The starting design was a 94-residue helical minibinder, modelled against the large ribosomal subunit protein bL9 from Bacteroidota, where it lay across a helical stretch of the target and the loops beside it. Every structure and outcome described here was computed, and none rests on a binding measurement.

Target sequence: MEVILKEDVPNLGYKDDIVNVKRGYGRNYLIPQGKAYIATESAKKVLAENLKQRAHKIEKIKNEAQELAGKLEGVSLTIGAKTSSTGTIFGSVTNIQIADALKEKGFDIDRKLIVIKDSVKEVGAYKATVKLHKEVSVEIPFEVVSE

Starting binder sequence: SLIEEILEEAFSDQLYGYLVEGLQREFGADNTRLIDEIFADSEFQDRADRATEELVRLGLEDHGGSLAAIPSPAMDRAIRRAAAEIVAWAKRQQ

Predicted starting complex, target first:
């Protein structure tokens, strides 16, 4: 079945995306939870008109995200972690720590926008993805060092 | 065929109903973020798809390709068992 998302759904899509899902998943989970509605032709037309009327605001938000991504492009972070003698990290490196490090550099980024793809188990060089906008993201290099 | 499509829709809908109930029982109905992540997981959805395919095959074989498989007591038990197996798998991933 084809549905329109009412909110961002991890691994499925963003708000206002039109996605095809299994009918049971859509009917018994997404729709009852208020996360989506059926993508009828009428619903698609209403969505398209709403997006058209908000085109200037949407473009401004995208441009602001692109500006922030440009400012972040040259940023690199150093994260301290407690380690074993072999460099294995006790605990985990979290998006909270990345958000805090960015804040120290003058960037107030919601930790929910930060994704660490790699399993950070040892000291070394890694990358975090900051999803500033549906179409705008930036990778931030960070190095994990023993403290 | 039309009968296969009708069975697929009905069994998928019933399977997902039991999946929601099972995950809510296992992880708590309030834990909507975790349940959202489990349902969006591609392996979880693949398991639901494979279970639906098996249920359609079983319904066609045991009920002579008729809509009487919806809902037979035997098919309801098979759907509940398939849902329980997927919920058990999801629990082991935590």
């Amino acid at each position: 079945m084809e549905v329109i998302l009412k909110e961002d759904v991890p691994n499925l899509g963003y708000k206002d995306d039109i996605v095809n899902v299994k009918r049971g998943y859509g009917r018994n989970y997404l729709i009852p939870q208020g996360k989506a509605y059926i993508a009828t032709e009428s619903a698609k037309k209403v969505l398209a008109e709403n997006l058209k009327q908000r085109a200037h605001k949407i473009e401004k938000i995208k441009n602001e995200a692109q500006e922030l991504a440009g400012k972040l492009e040259g940023v690199s972070l150093t994260i301290g972690a407690k380690t074993s003698s072999t460099g294995t990290i006790f605990g985990s490196v979290t998006n909270i720590q990345i958000a805090d490090a960015l804040k120290e550099k003058g960037f107030d980024i919601d930790r929910k926008l930060i994704v660490i793809k790699d399993s950070v188990k040892e000291v070394g060089a890694y990358k975090a993805t900051v999803k500033l906008h549906k179409e705008v993201s930036v990778e931030i290099p960070f190095e994990v060092v023993s403290e | 065929s039309l009968i296969e499509e009708i069975l697929e829709e009905a069994f998928s809908d019933q399977l997902y109903g039991y999946l929601v109930e099972g995950l809510q029982r296992e992880f708590g109905a309030d834990n909507t973020r975790l349940i959202d992540e489990i349902f969006a997981d591609s392996e979880f959805q693949d398991r639901a798809d494979r279970a639906t395919e098996e249920l359609v095959r079983l319904g066609l074989e045991d009920h002579g390709g008729s809509l009487a498989a919806i809902p037979s007591p035997a098919m309801d038990r098979a759907i509940r068992r398939a849902a329980a197996e997927i919920v058990a798998w999801a629990k082991r991933q935590q």

On the binder's first helix, E9 formed a salt bridge with target R23, while D13 paired with target R27 and shared a backbone hydrogen bond with target N28. Binder Y16 rested against target G24, Y25 and N28, and binder V20 against target Y29. From the second helix, I35 also met target Y29, and F39 covered both target Y25 and Y29. Binder D36 hydrogen-bonded to target Y29 and formed a salt bridge with target K35, close to the like charge of target E7. On the third helix, D49 paired with target K22.

The first variant, A40Q, ranked about level with the starting design. The alanine on binder helix 2 had only grazed target P10, N11 and Y25, whereas glutamine lay against Y25. Elsewhere, the salt bridges from binder E9 to target R23 and from binder D49 to target K22 were lost, as was the packing of binder D36 against target K35. Gain and losses may have cancelled, and the starting design remained the parent.

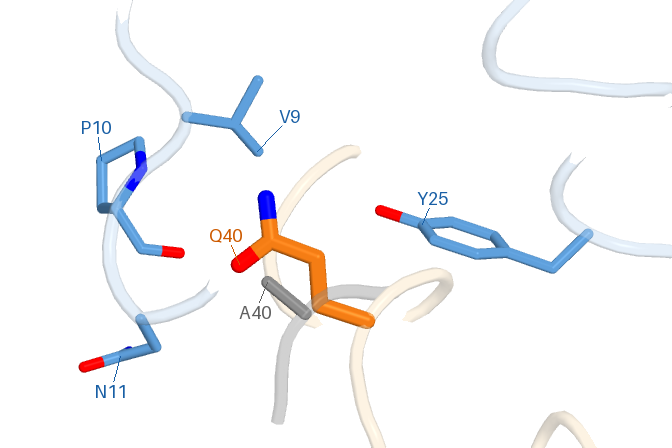
A40Q beside target V9, P10, N11 and Y25, with the old side chain in gray, the new one in orange and target residues in blue. In every panel, a dashed line is a polar contact in that particular model; the discussion ignores those that don't recur across predictions.

Y16S was computed to be unfavorable. The tyrosine on helix 1 had spread over target G24, Y25 and N28, and the serine variant could not be placed reliably on the target. A glycine leaves room on a helix surface for a broad ring, and serine was probably too small to fill that space.

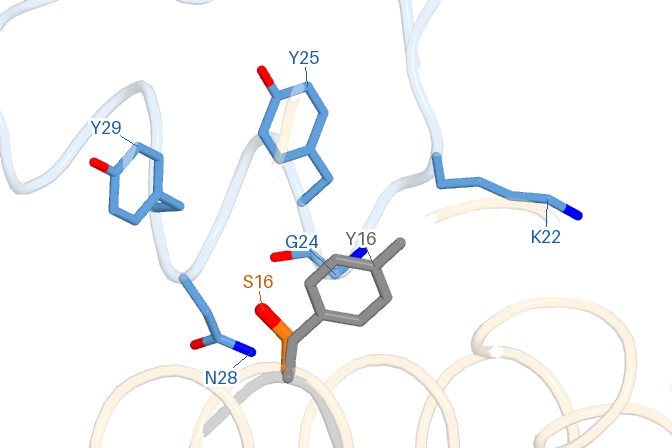
Y16S, overlaid on the parent's pose, with target K22, G24, Y25, N28 and Y29.

D36L was predicted to be severely damaging. Leucine is close to aspartate in size, but it can neither accept a hydrogen bond from target Y29 nor pair with target K35. No dependable binding arrangement emerged, which suggests that those polar contacts outweighed any repulsion from target E7.

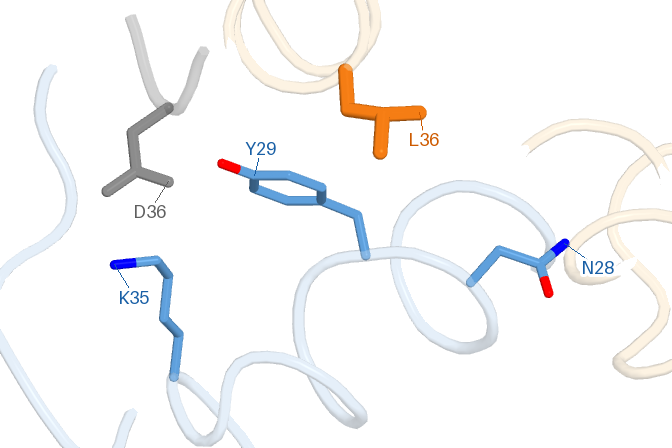
D36L, superimposed on the parent's pose, with target N28, Y29 and K35.

D36W, at the same helix 2 position, ranked lower than the parent. Tryptophan put a bulky ring system in place of the carboxylate that had engaged target Y29 and K35. The binder's position became uncertain, and lost polar contacts, crowding or both could have been responsible.

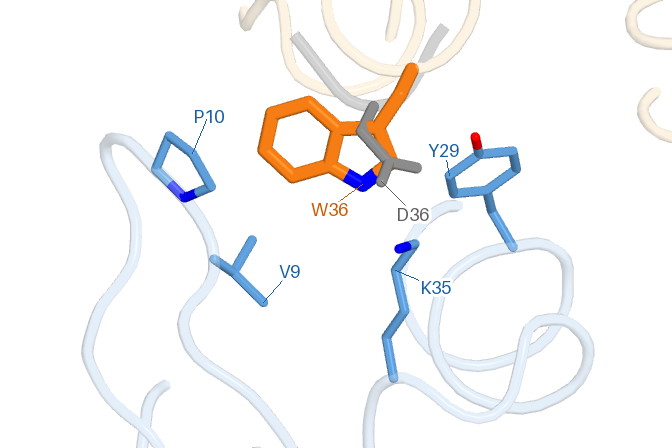
D36W with target V9, P10, Y29 and K35.

D49N was predicted to be tolerated, with no real change in rank. The helix 3 aspartate had formed a salt bridge with target K22, which the neutral asparagine only brushed. That charge pair therefore seemed to contribute little, as is common for exposed salt bridges. The parent was kept.

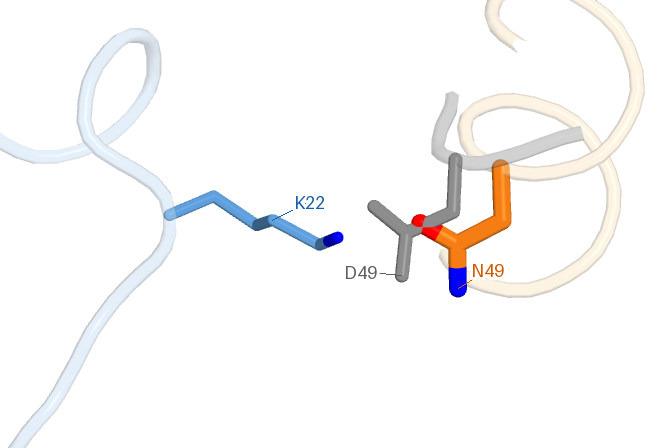
D49N next to target K22.

E37A ranked higher and became the new parent. The glutamate on helix 2 had made no persistent contact with the target, and alanine touched target P10 and N11 only lightly. So small a contact hardly explains the gain. Alanine favors helix formation, and removing a charge beside binder D36 may also have eased repulsion within an acidic stretch of the binder.

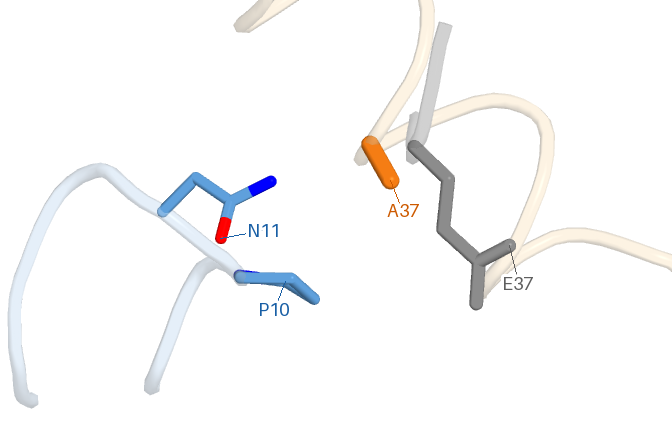
E37A alongside target P10 and N11.

A40R, made on the parent carrying E37A, was expected to hurt. Where alanine had skimmed target P10, N11 and Y25, arginine leaned on target V9 and P10. Binder D36 meanwhile lost both its proximity to target E7 and its packing against target K35. The long side chain may have gained its loop contacts at the cost of shifting a more valuable residue.

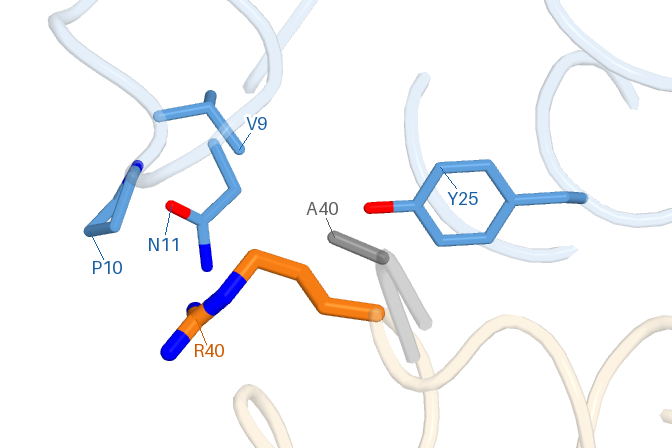
A40R among target V9, P10, N11 and Y25.

R33E ranked below the parent. In that parent, the helix 2 arginine lay against target P10, but glutamate found no lasting partner on the target, and binder E9 also stopped resting on target R27. Arginine's length probably suited the proline ring, while another acid on this already acidic helix may have been an added cost.

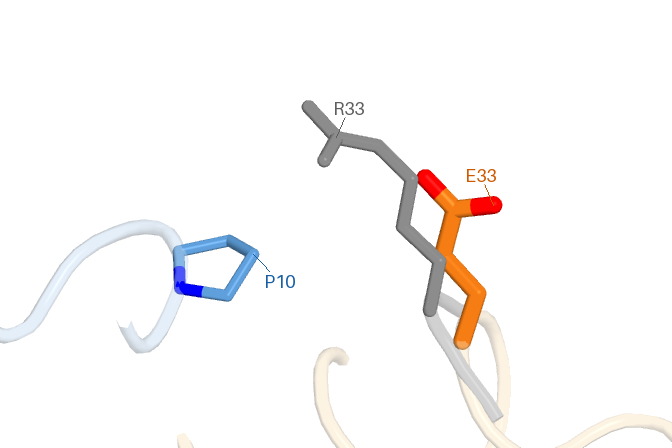
R33E near target P10.

D36W, tried again with E37A in place, was computed to be strongly unfavorable. The parent's aspartate still held its hydrogen bond to target Y29 and its salt bridge to target K35, and the tryptophan variant again had no well-defined placement. Trimming the neighboring side chain had evidently not made the site receptive to a large aromatic.

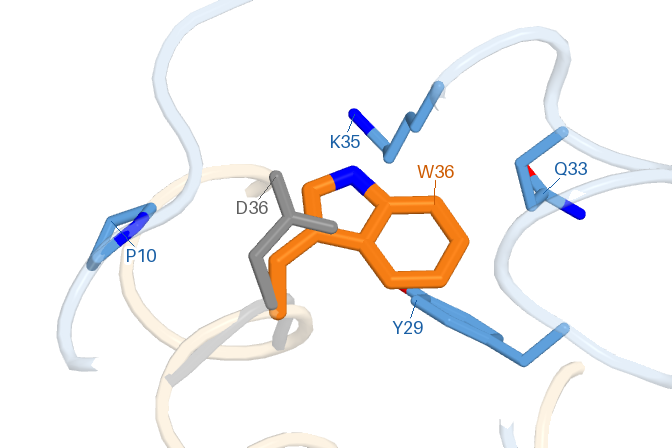
D36W, laid over the parent's pose, with target P10, Y29, Q33 and K35.

D46M was predicted to be damaging. In the parent, this helix 3 aspartate formed a salt bridge with target K22, whereas methionine made only glancing contact with the lysine. A flexible nonpolar chain appeared to be a poor exchange for the charge pair.

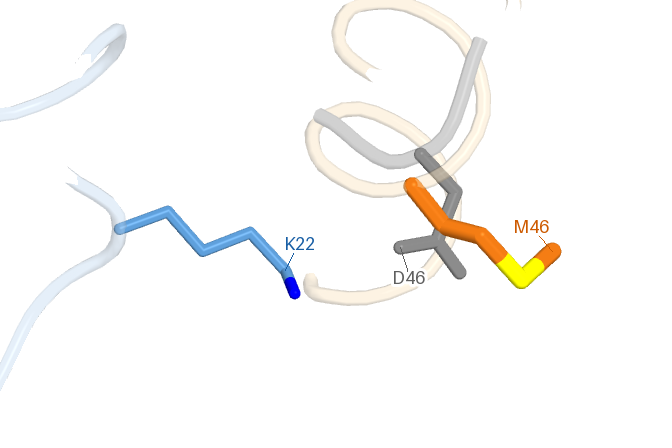
D46M beside target K22.

D46Y also ranked lower. Tyrosine gave up the salt bridge to target K22 and made no consistent target contact in return. Together with the methionine result, this pointed to a preference for negative charge over added surface at binder position 46.

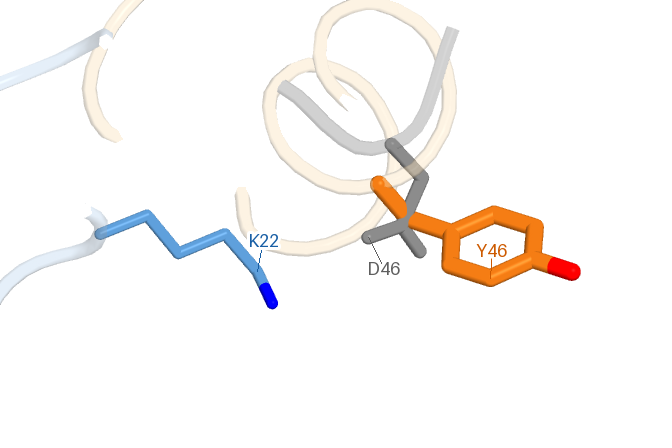
D46Y beside target K22.

D36F was expected to hurt greatly. Phenylalanine has no polar group with which to replace the aspartate's bonds to target Y29 and K35, and the modelled complex was too uncertain to interpret. Having a target tyrosine nearby was apparently not enough to make this a site for ring stacking.

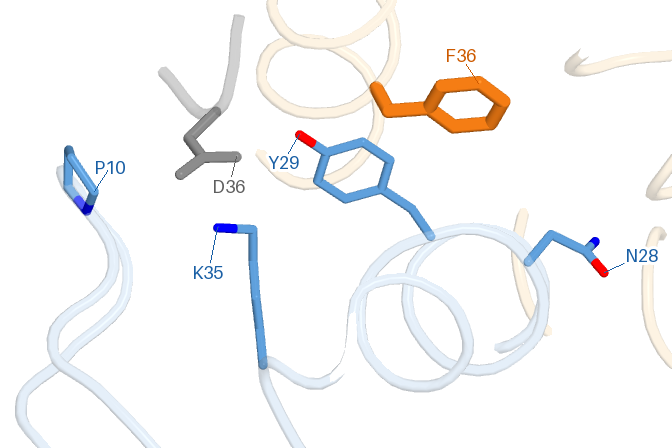
D36F, overlaid on the parent's pose, with target P10, N28, Y29 and K35.

D49W ranked far below the parent. It removed the acid that had paired with target K22, and the binder no longer settled into a trustworthy position. Because asparagine had been tolerated here in the starting design, the bulk or hydrophobicity of tryptophan was a likelier cause than the lost charge alone.

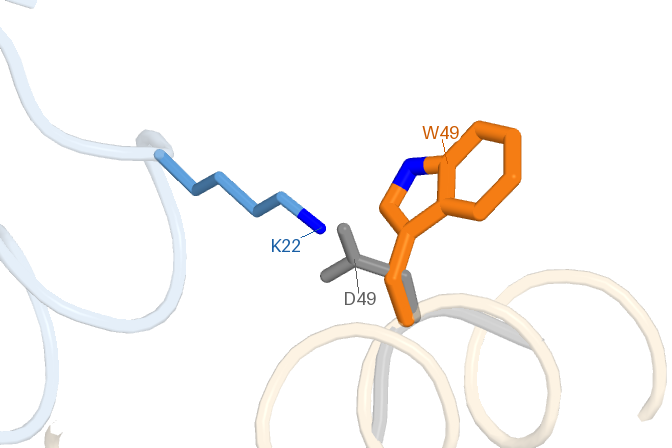
D49W, superimposed on the parent's pose, with target K22.

V20L was predicted to be advantageous and was carried forward with E37A. Valine on helix 1 had sat against target Y29, while leucine made lighter contact with both Y29 and Q33 of the target. These contacts do not readily account for the improvement. Leucine's greater helix propensity or longer reach may have played a part.

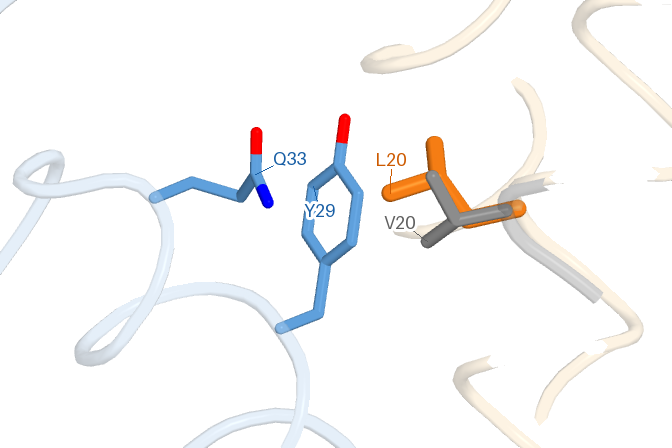
V20L with target Y29 and Q33.

D36V, made on the V20L/E37A parent, was computed to be highly unfavorable. The aspartate had nestled against target P10 and K35 while keeping its hydrogen bond to Y29 and salt bridge to K35. With valine, no credible complex was obtained. Since even this compact side chain fared badly, loss of the carboxylate was the simplest explanation common to all the substitutions at this position.

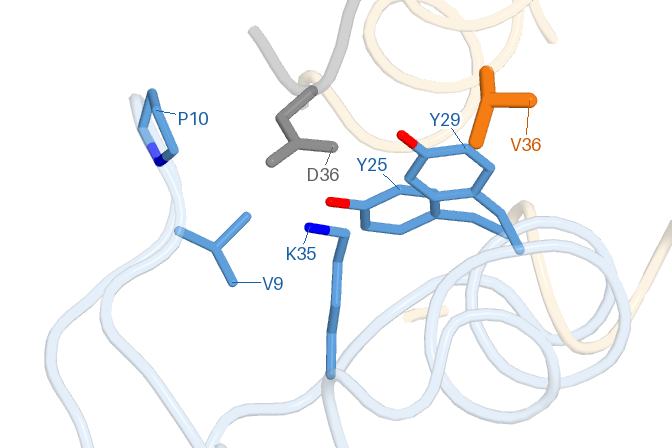
D36V, laid over the parent's pose, with target V9, P10, Y25, Y29 and K35.

D13R was expected to help and was retained. In this parent the helix 1 aspartate only grazed target N28, and arginine did the same. The differences lay nearby: binder E8 switched its salt bridge from target R27 to R23, and binder E9 gained one with R27. The charge reversal may thus have acted indirectly, by changing how the neighboring acids met the target's arginines.

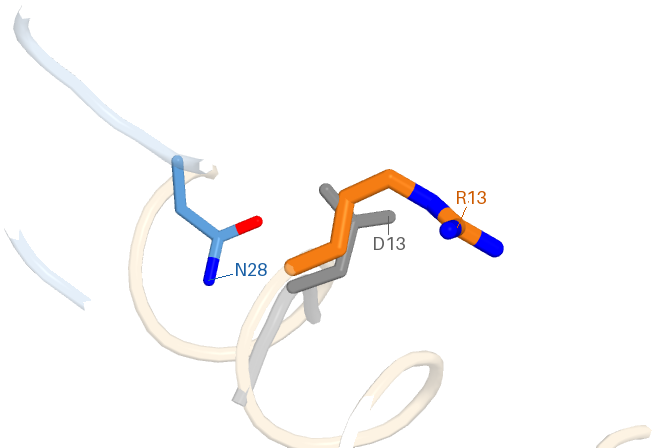
D13R next to target N28.

The best design overall was D13R/V20L/E37A, which ranked far higher than the starting design.

Final binder sequence: SLIEEILEEAFSRQLYGYLLEGLQREFGADNTRLIDAIFADSEFQDRADRATEELVRLGLEDHGGSLAAIPSPAMDRAIRRAAAEIVAWAKRQQ

Its interface was predicted with confidence. On helix 1, binder E8 and E9 paired with target R23 and R27 respectively, and binder S12 hydrogen-bonded to target N28. Binder Y16 lay across target G24, Y25, N28 and Y29 and hydrogen-bonded to the backbone of Y25. On helix 2, D36 kept its contacts with target P10, Y29 and K35, still near target E7, while F39 covered target Y25 and Y29 and A40 met target N11. On helix 3, Q45 rested against target Y25 and D46 paired with target K22.

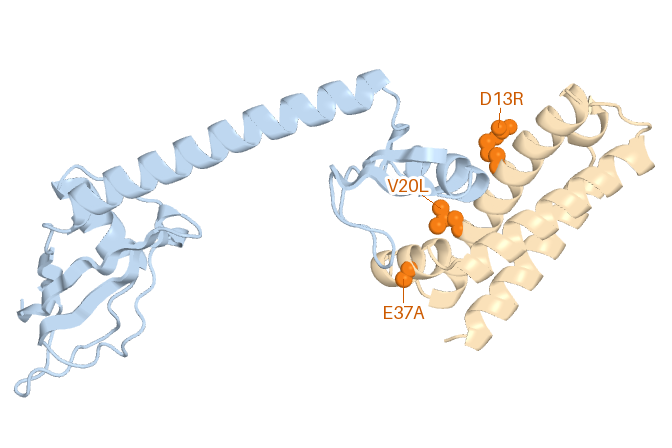
The whole final complex, with the target in pale blue, the binder in pale orange and the side chains that differ from the start as orange spheres.

Taken together, the predictions favored a binder that covers target G24, Y25 and Y29 with aromatic side chains and meets the surrounding lysines and arginines with acids. The clearest preference was for aspartate at binder position 36, engaging target Y29 and K35. Tyrosine was favored at position 16, an acid facing target K22 at position 46, and arginine over glutamate at position 33. Binder F39, E8 and E9 fitted the same pattern of rings and acids, though none was varied. Around these contacts, the predictions preferred alanine at 37, leucine at 20 and arginine at 13, each of which touched the target only lightly. They argued against hydrophobic or aromatic replacements at 36 and 46, against shrinking 16 to serine, and against arginine at 40 or tryptophan at 49, where the neutral amides glutamine and asparagine, respectively, were tolerated.